Student: What is the target, and where is the site?

Tutor: It is a tetrapod protein containing a translation initiation factor IF-2 domain, possibly represented by just one domain. The site spans strands and loops. No binding is measured; all structures and outcomes are model predictions.

Student: The target sequence is: MGDISETDISLAETFNGVVFGFSVKANESIKRLAAKKGIKIKLHNVIYKLIEDLKEELNSRLPPAMVENTIGEASVLDIFSVTVGKTKIPVAGCRVQKGLLDKKMKFKLIRNGDVIWKGYLSSLKHHKDDVQVIKMGMDCGLSLDKNIEFNIGDEIICYEEKEVQQTTSWDPGF

The starting antibody Fv is: VH: EVQLVESGGGLVKPGGSLKLSCAASGFTIRSYETSWVRQSPEKRLEWVATISLAVGDTYYPDSVKGRFTISRDNAKNTLYLQMSSLRSDDTAIYYCTREGEDSHALEYWGQGTILTVSS VL: DIVVTQSPKFMSTSAGDRVSITCKARQDFNGTFNWYQQKPGQSPKLLIYRASNRHTGVPDRFTGSGSGTDFTLTISSVQSEDVADYFCQQGFLNLTTFGAGTKLELK

Co-folded model of the target and the binder:
């Protein structure tokens, strides 16, 4: 429309918005008003740069998404328990089928397609030794941070969560 | 948005029975561990029941074991606490709670429903 | 049995002061330890999970620390909105217990 006005700045302030201008100007008093109110003004003379900048601004306002990244998988092949004080703790004998198990990562227990537990391992052992990592093809003993009875054939998934920046697919049709 | 809304509290005589309900919204009740926690008039918090996700295994402290039963109705997305053989020291605000995704902390709490056990 | 001893039971302090609330577990179950805040007339709210992780929206002035059997909640600069009851919780497997609580007031 026309050059950036005081009304444009007031509107942006009200809605926590950003002012975009194409082939227009903002005088020094308007720039000072915007700066005082913490309002960005972005001016462009090339339509593709305006579109690029607008997309970036829209993307920056999207909340981050959490995506699971599978690190490893193991199958429960054997079931036993260990007594600690007066408590019996279920222990699974597992074989790593893919990737690795890293005790620092998050885990899920899958039974018949259902997630029946999420959390962290209480212990991870190779033979009798406490370990941090078990690689593919190796056997391990593990216990969970909850008292969950294992079934043979249960699947143990080692994973991490990553934040990813969401993006818009907006297309202005130029 | 996760919400938990308790109901069914009231005045009951010692030895009586009462069933509490907790309507859940914003999540599928079968997919999360849910619990009941009570708060006495002295403001003490006490965990009283948990039901596990999917499998539905139940856990109780000795103070209520055999008297309280936690259950859920997945079709109604509702958690229940059936209480029997009530005593005056069961007088409390009863909260419905849900565990966080993997924190094992009680991340969501309802507003509570009041049970009074009195002659 | 899980037993957790929380202290102090009552604390009166001035705005801006640094305060600490402690919980001592009888045994190290290698379990989880959490902290809750309950303002007057409200349900408890999660503050800290797994000893030191702030729940979403909890101000930076709240810090959880400790391991084993000794756990501490610290408020680095108490504000008027922090007037509340505070509870710790120890969980081990499918069992959990709460501390007796600490009432924080401003002078």
């Amino acid at each position: 429309m026309g050059d950036i006005s005081e009304t444009d700045i007031s509107l942006a302030e009200t809605f926590n918005g950003v002012v975009f201008g194409f082939s227009v100007k903002a005088n020094e008093s308007i720039k000072r008003l915007a700066a005082k109110k913490g309002i960005k003004i972005k001016l462009h003379n090339v339509i593709y740069k305006l579109i690029e900048d607008l997309k970036e601004e829209l993307n920056s306002r999207l909340p981050p998404a959490m995506v699971e990244n599978t690190i490893g998988e193991a199958s429960v092949l054997d079931i036993f328990s260990v007594t600690v004080g007066k408590t019996k703790i279920p222990v699974a004998g597992c074989r790593v089928q893919k990737g690795l198990l890293d005790k620092k990562m998050k885990f899920k227990l899958i039974r018949n397609g259902d997630v029946i537990w999420k959390g962290y391992l209480s212990s991870l052992k190779h033979h009798k030794d406490d370990v941090q990592v078990i690689k593919m093809g190796m056997d391990c003993g593990l216990s969970l941070d909850k008292n969950i009875e294992f079934n043979i054939g249960d699947e143990i998934i080692c994973y991490e969560e990553k934040e990813v920046q969401q993006t818009t697919s907006w297309d202005p049709g130029f | 948005e996760v919400q938990l809304v308790e109901s069914g509290g009231g005045l009951v005589k010692p030895g009586g029975s009462l069933k509490l309900s907790c309507a859940a919204s914003g999540f599928t009740i079968r997919s999360y561990e849910t619990s009941w926690v009570r708060q006495s008039p002295e403001k003490r918090l006490e965990w009283v029941a948990t039901i596990s996700l999917a499998v539905g295994d139940t856990y109780y402290p000795d103070s209520v074991k055999g008297r309280f039963t936690i259950s859920r109705d997945n079709a109604k997305n509702t958690l229940y606490l059936q209480m029997s053989s009530l005593r005056s020291d069961d007088t409390a605000i009863y909260y419905c709670t849900r565990e966080g995704e993997d924190s094992h902390a009680l991340e969501y709490w309802g507003q509570g429903t009041i049970l009074t056990v009195s002659s | 049995d899980i037993v957790v001893t929380q202290s102090p039971k009552f604390m009166s302090t001035s705005a801006g002061d640094r305060v600490s609330i402690t919980c001592k577990a009888r045994q190290d179950f290698n379990g989880t330890f959490n902290w809750y805040q309950q303002k007057p007339g409200q349900s408890p709210k999660l503050l800290i999970y797994r000893a030191s992780n702030r729940h979403t929206g909890v101000p930076d002035r709240f810090t959880g620390s400790g391991s084993g059997t000794d756990f501490t909640l610290t408020i680095s600069s108490v504000q008027s909105e922090d007037v509340a009851d505070y509870f710790c919780q120890q969980g081990f497997l499918n069992l959990t217990t709460f501390g007796a609580g600490t009432k924080l007031e401003l002078k």

How are residues labelled?

Tutor: HC and LC mark the antibody's heavy and light chains, each numbered sequentially; other residues are the target's. The reference is the best design so far.

Student: Does the variant with HC H104L and LC R50S bind more tightly than the start?

Tutor: No, predicted binding is far weaker, with no reliable pose. HC H104, in CDR-H3, hydrogen-bonds to D145 and the K118 backbone, which leucine's side chain cannot do. LC R50 only grazes Y120, so the histidine is the likelier loss.

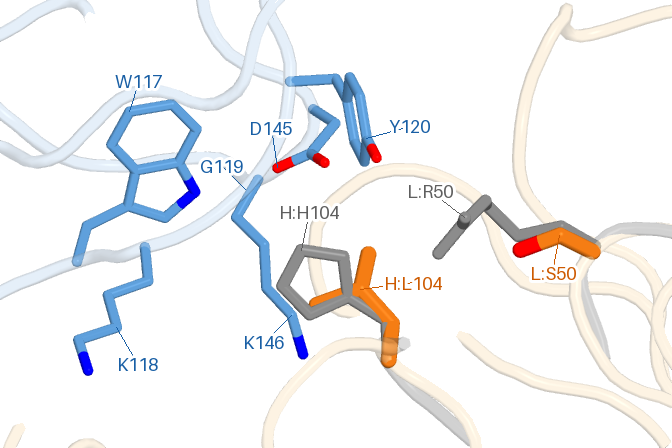
HC H104L and LC R50S overlaid on the reference pose near K118, Y120 and D145, with old side chains gray, new ones orange and target residues blue. These views use one predicted model apiece and draw its polar contacts as dashes; the text follows the consensus of the predictions, so the two can differ.

Student: Does binding survive LC R50G and LC N94F intact?

Tutor: No, it is predicted to weaken sharply, leaving the pose uncertain. LC N94, in CDR-L3, hydrogen-bonds to the N147 backbone, and a phenyl ring has no equivalent polar group. Removing the arginine may also contribute.

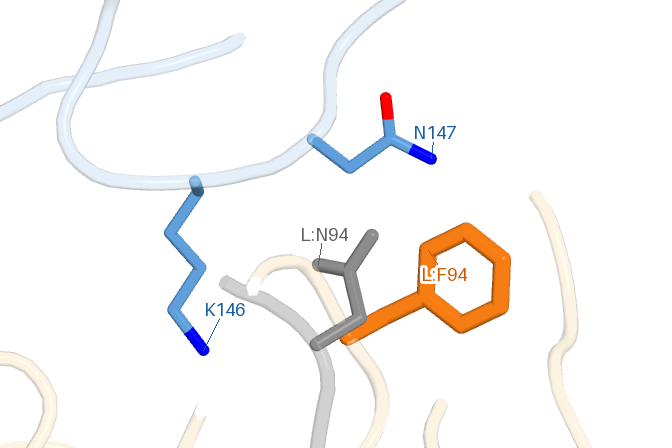
LC N94F beside K146 and N147.

Student: Would LC L93F and LC L95I disrupt binding?

Tutor: No, they enhance predicted binding and enter the reference. LC L93 packs against N147, whereas phenylalanine also reaches I89, D145 and K146, with a backbone hydrogen bond to K146. HC E101 gains a backbone hydrogen bond to K106, while HC E99 loses its salt bridge to K146. The broader ring plausibly helps, since LC 95 makes no lasting contact either way.

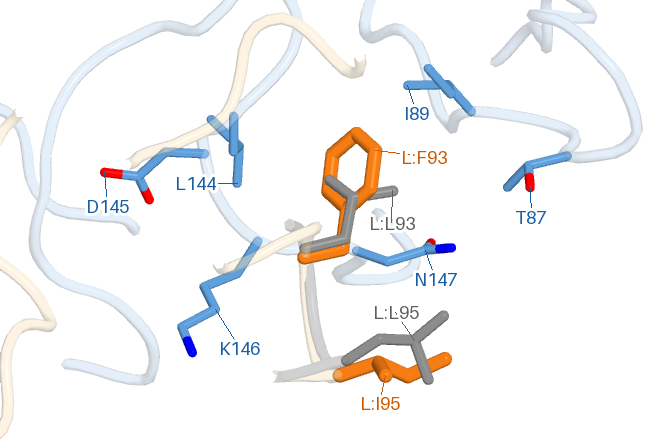
LC L93F and LC L95I with I89 and D145 through N147.

Student: Are LC F92Y and LC N94D likely to be harmful?

Tutor: Yes, likely very harmful. Either ring at LC 92 rests on T87. Aspartate still touches N147 but loses the backbone hydrogen bond, perhaps because it lacks asparagine's donor group.

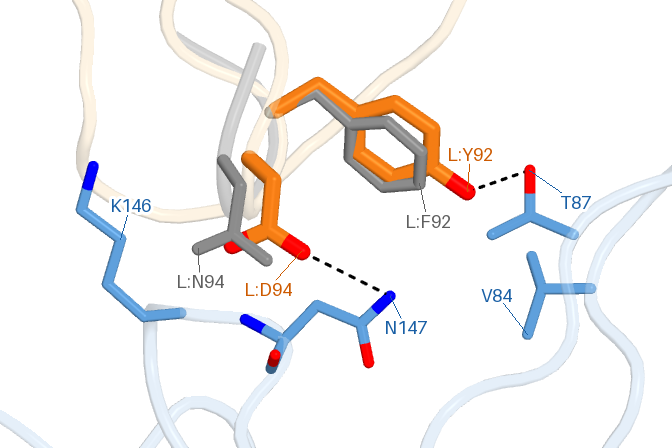
LC F92Y and LC N94D near T87 and N147.

Student: Would HC S31Y and HC Y32I help or hurt?

Tutor: Hurt badly, the model predicts, and no dependable pose emerges. Both original CDR-H1 residues merely brush K118, so the contacts don't explain this.

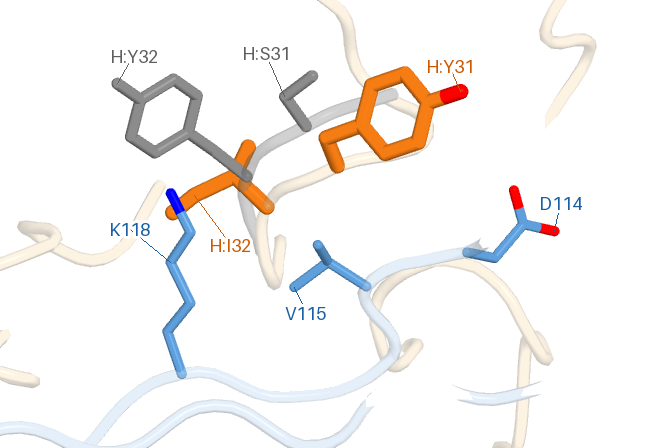
HC S31Y and HC Y32I near D114, V115 and K118.

Student: Do HC R30G and LC N94D tighten binding?

Tutor: No, computed binding is much weaker, and the pose is unresolved. Glycine cannot supply the salt bridge from HC R30 to D114, and aspartate again puts the N147 hydrogen bond at risk.

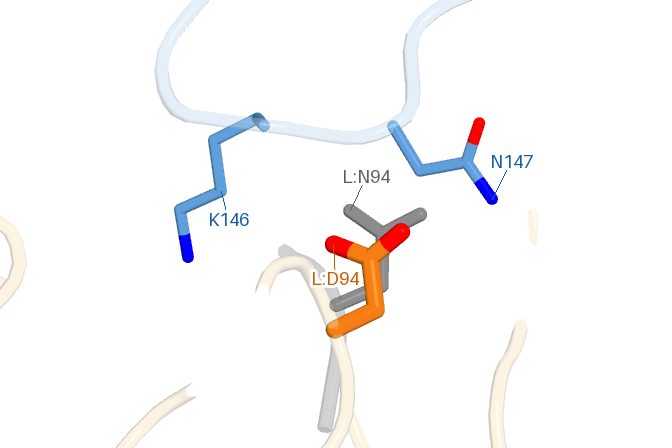
LC N94D beside K146 and N147.

Student: Does binding withstand HC L53W and LC N94D?

Tutor: No, it falls steeply in the prediction, without a trustworthy pose. HC L53, in CDR-H2, lies against V115 and I116. Tryptophan might crowd them, but every variant carrying LC N94D fares badly, so bulk may not be the cause.

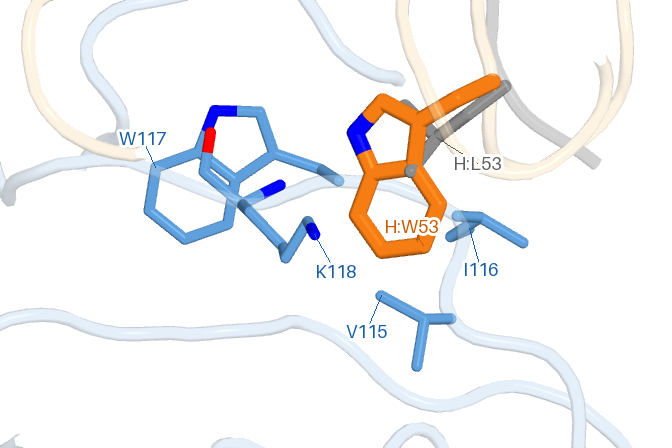
HC L53W overlaid on the reference pose beside V115 through K118.

Student: Would HC A54W and LC F93N disturb binding?

Tutor: Yes, severe disruption is predicted, with no clear placement. HC A54 sits against D114 and I116, where tryptophan may not fit. Asparagine also gives up the ring that spans I89 and D145 through N147.

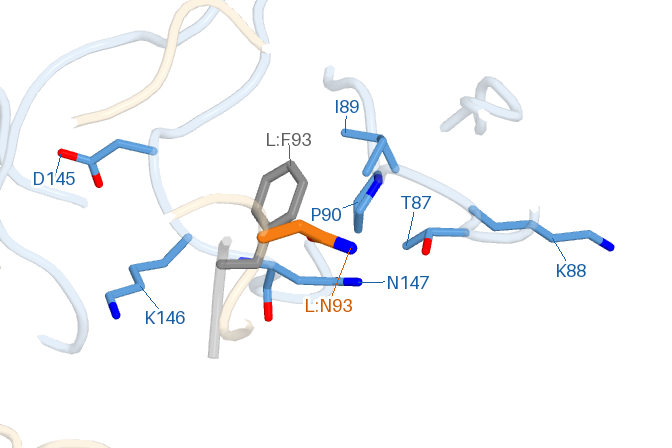
LC F93N near I89, K146 and N147.

Student: Are LC F93W and LC N94T likely to do harm?

Tutor: Yes, serious harm is expected, and the pose is doubtful. Tryptophan stays aromatic but may outgrow phenylalanine's space, while the shorter threonine may miss the N147 backbone.

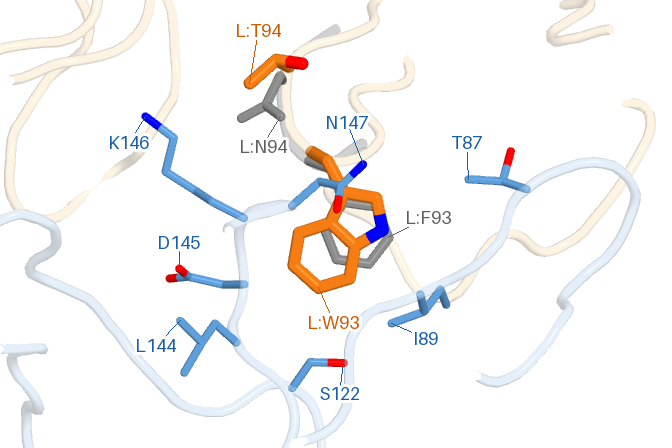
LC F93W and LC N94T near I89, L144 and N147.

Student: Do HC E33K and HC V55M help or hurt?

Tutor: They hurt predicted binding greatly, giving no convincing pose. HC E33 forms a salt bridge with K146, so lysine probably turns attraction into repulsion. Methionine also lengthens the side chain resting on I116.

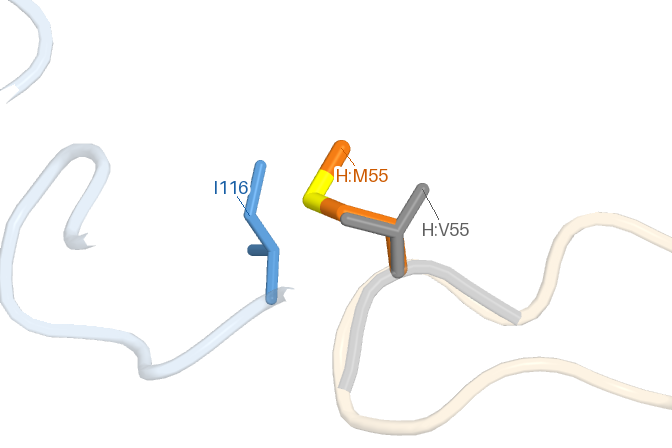
HC V55M overlaid on the reference pose beside I116.

Student: Is binding tighter with HC R30H and LC F92M?

Tutor: No, it is modelled as far weaker, with no settled pose. Histidine, shorter and mostly neutral, is a poor substitute for arginine opposite D114. Methionine replaces the flat ring on T87 with a flexible chain. Either could matter.

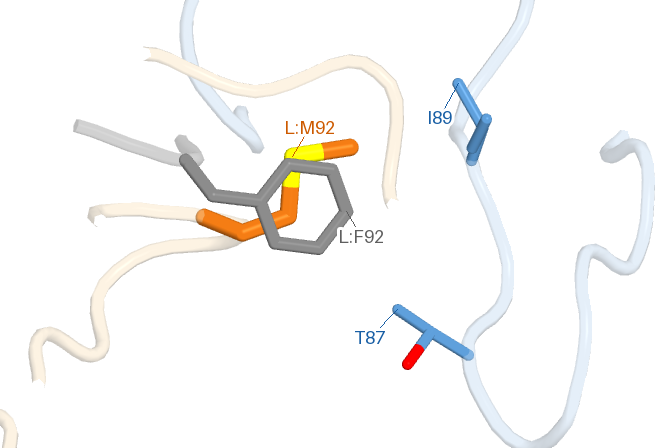
LC F92M near T87 and I89.

Student: Does binding survive LC F33L and LC G91H?

Tutor: Yes, it is predicted to improve, and both join the reference. LC 33, in CDR-L1, has no persistent target contact before or after. LC 91 goes from none to just grazing D145. The contacts explain little, though loop shape might change.

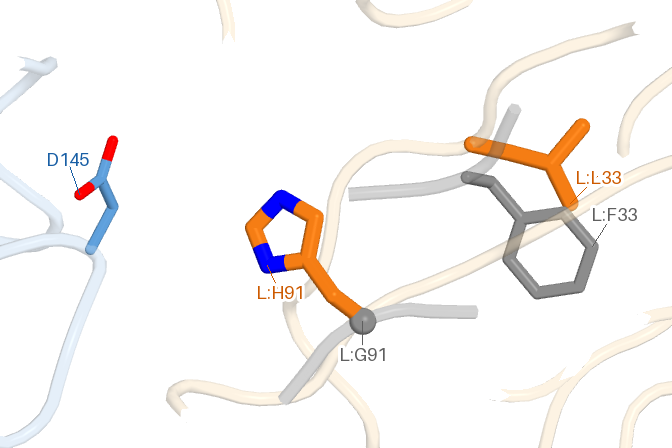
LC G91H and LC F33L with D145.

Student: Would LC F93Y and LC N94L disrupt the interaction?

Tutor: Yes, heavily, according to the model, which finds no reliable pose. Tyrosine adds a hydroxyl to the ring packed against I89 and K146. Leucine resembles asparagine in size, but its side chain cannot hydrogen-bond to N147.

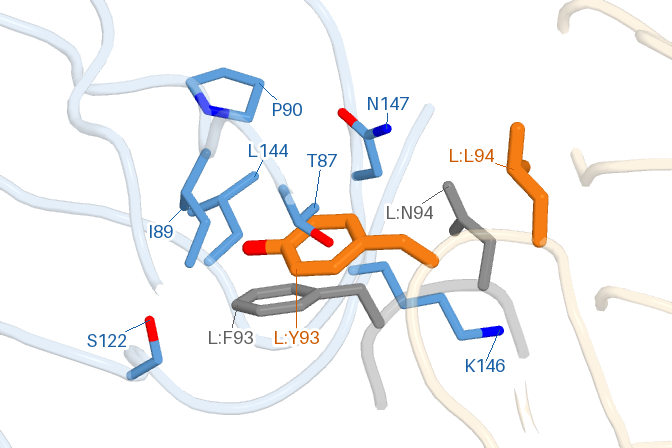
LC F93Y and LC N94L near I89, K146 and N147.

Student: Are HC V55T and LC D28G likely to be harmful?

Tutor: Yes, a large loss is predicted. Threonine still meets I116, though its hydroxyl may suit that hydrophobic partner less. LC 28 stays essentially out of contact. Elsewhere, HC A54 leaves D114, and HC E101 loses its salt bridge to K118.

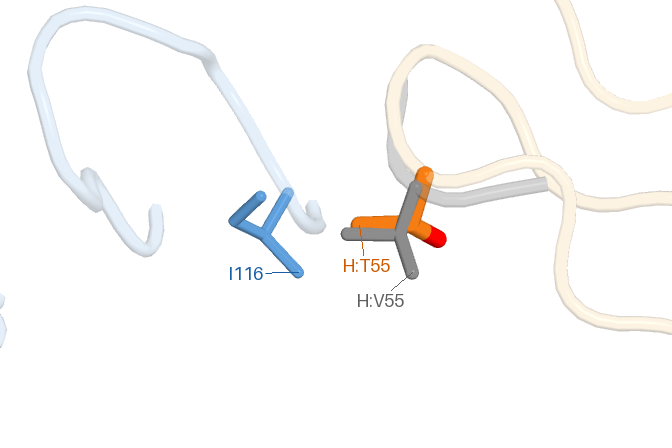
HC V55T beside I116.

Student: Would HC L53I and HC H104K help or hurt?

Tutor: Hurt considerably, in the prediction. Isoleucine keeps I116 and W117 but loses V115. Lysine keeps the K118 backbone bond and forms a salt bridge with D145, but packs against G119 and Y120 instead of D145 and K146.

HC E99 and HC E101 gain salt bridges to K146 and K106. However, HC A54 loses its packing on D114, HC D102 its packing on K106, and LC R50 a hydrogen bond it now makes to Y120 in the reference. Extra salt bridges apparently don't make up for the altered fit.

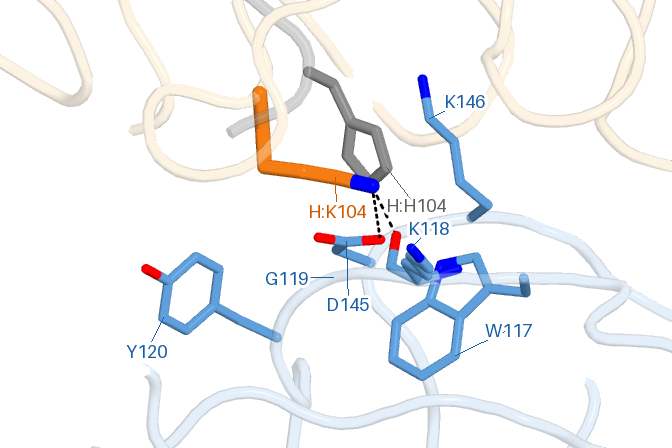
HC H104K near K118, Y120, D145 and K146.

Student: Which design is best overall?

Tutor: The one carrying LC F33L, LC G91H, LC L93F and LC L95I. It is predicted to be far better than the start, with moderate confidence in the interface.

Its sequence is: VH: EVQLVESGGGLVKPGGSLKLSCAASGFTIRSYETSWVRQSPEKRLEWVATISLAVGDTYYPDSVKGRFTISRDNAKNTLYLQMSSLRSDDTAIYYCTREGEDSHALEYWGQGTILTVSS VL: DIVVTQSPKFMSTSAGDRVSITCKARQDFNGTLNWYQQKPGQSPKLLIYRASNRHTGVPDRFTGSGSGTDFTLTISSVQSEDVADYFCQQHFFNITTFGAGTKLELK

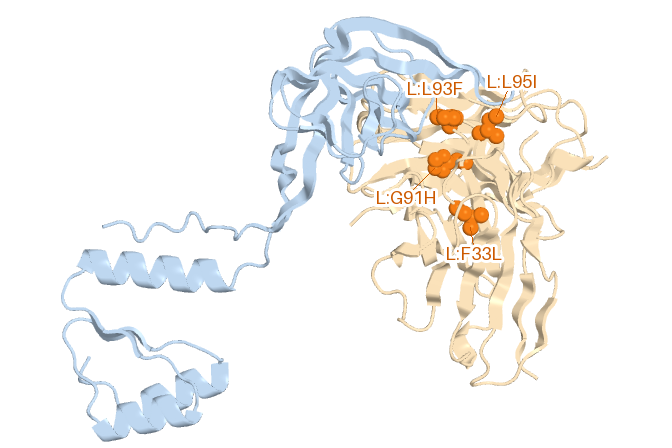
The final complex, with the target pale blue, the binder pale orange and mutated side chains as orange spheres.

Student: What does this target want from a binder?

Tutor: The mutations come in pairs, so individual preferences are inferences. The predictions favor phenylalanine at LC 92 against T87 and at LC 93 against I89 and D145 through N147. Compact hydrophobic residues at HC 53 to 55 cover I116 and its neighbors.

Hydrogen bonds come from LC N94 to N147, HC H104 to K118 and D145, and LC R50 to Y120. Charges should stay complementary: HC R30 with D114, HC E33 with K146, HC E101 with K118 and HC D102 with K106, although those last two acids also lie near the like-charged E161.

The predictions argue against replacing LC N94 or HC H104, removing or reversing those charges, and putting tryptophan into the closely packed positions.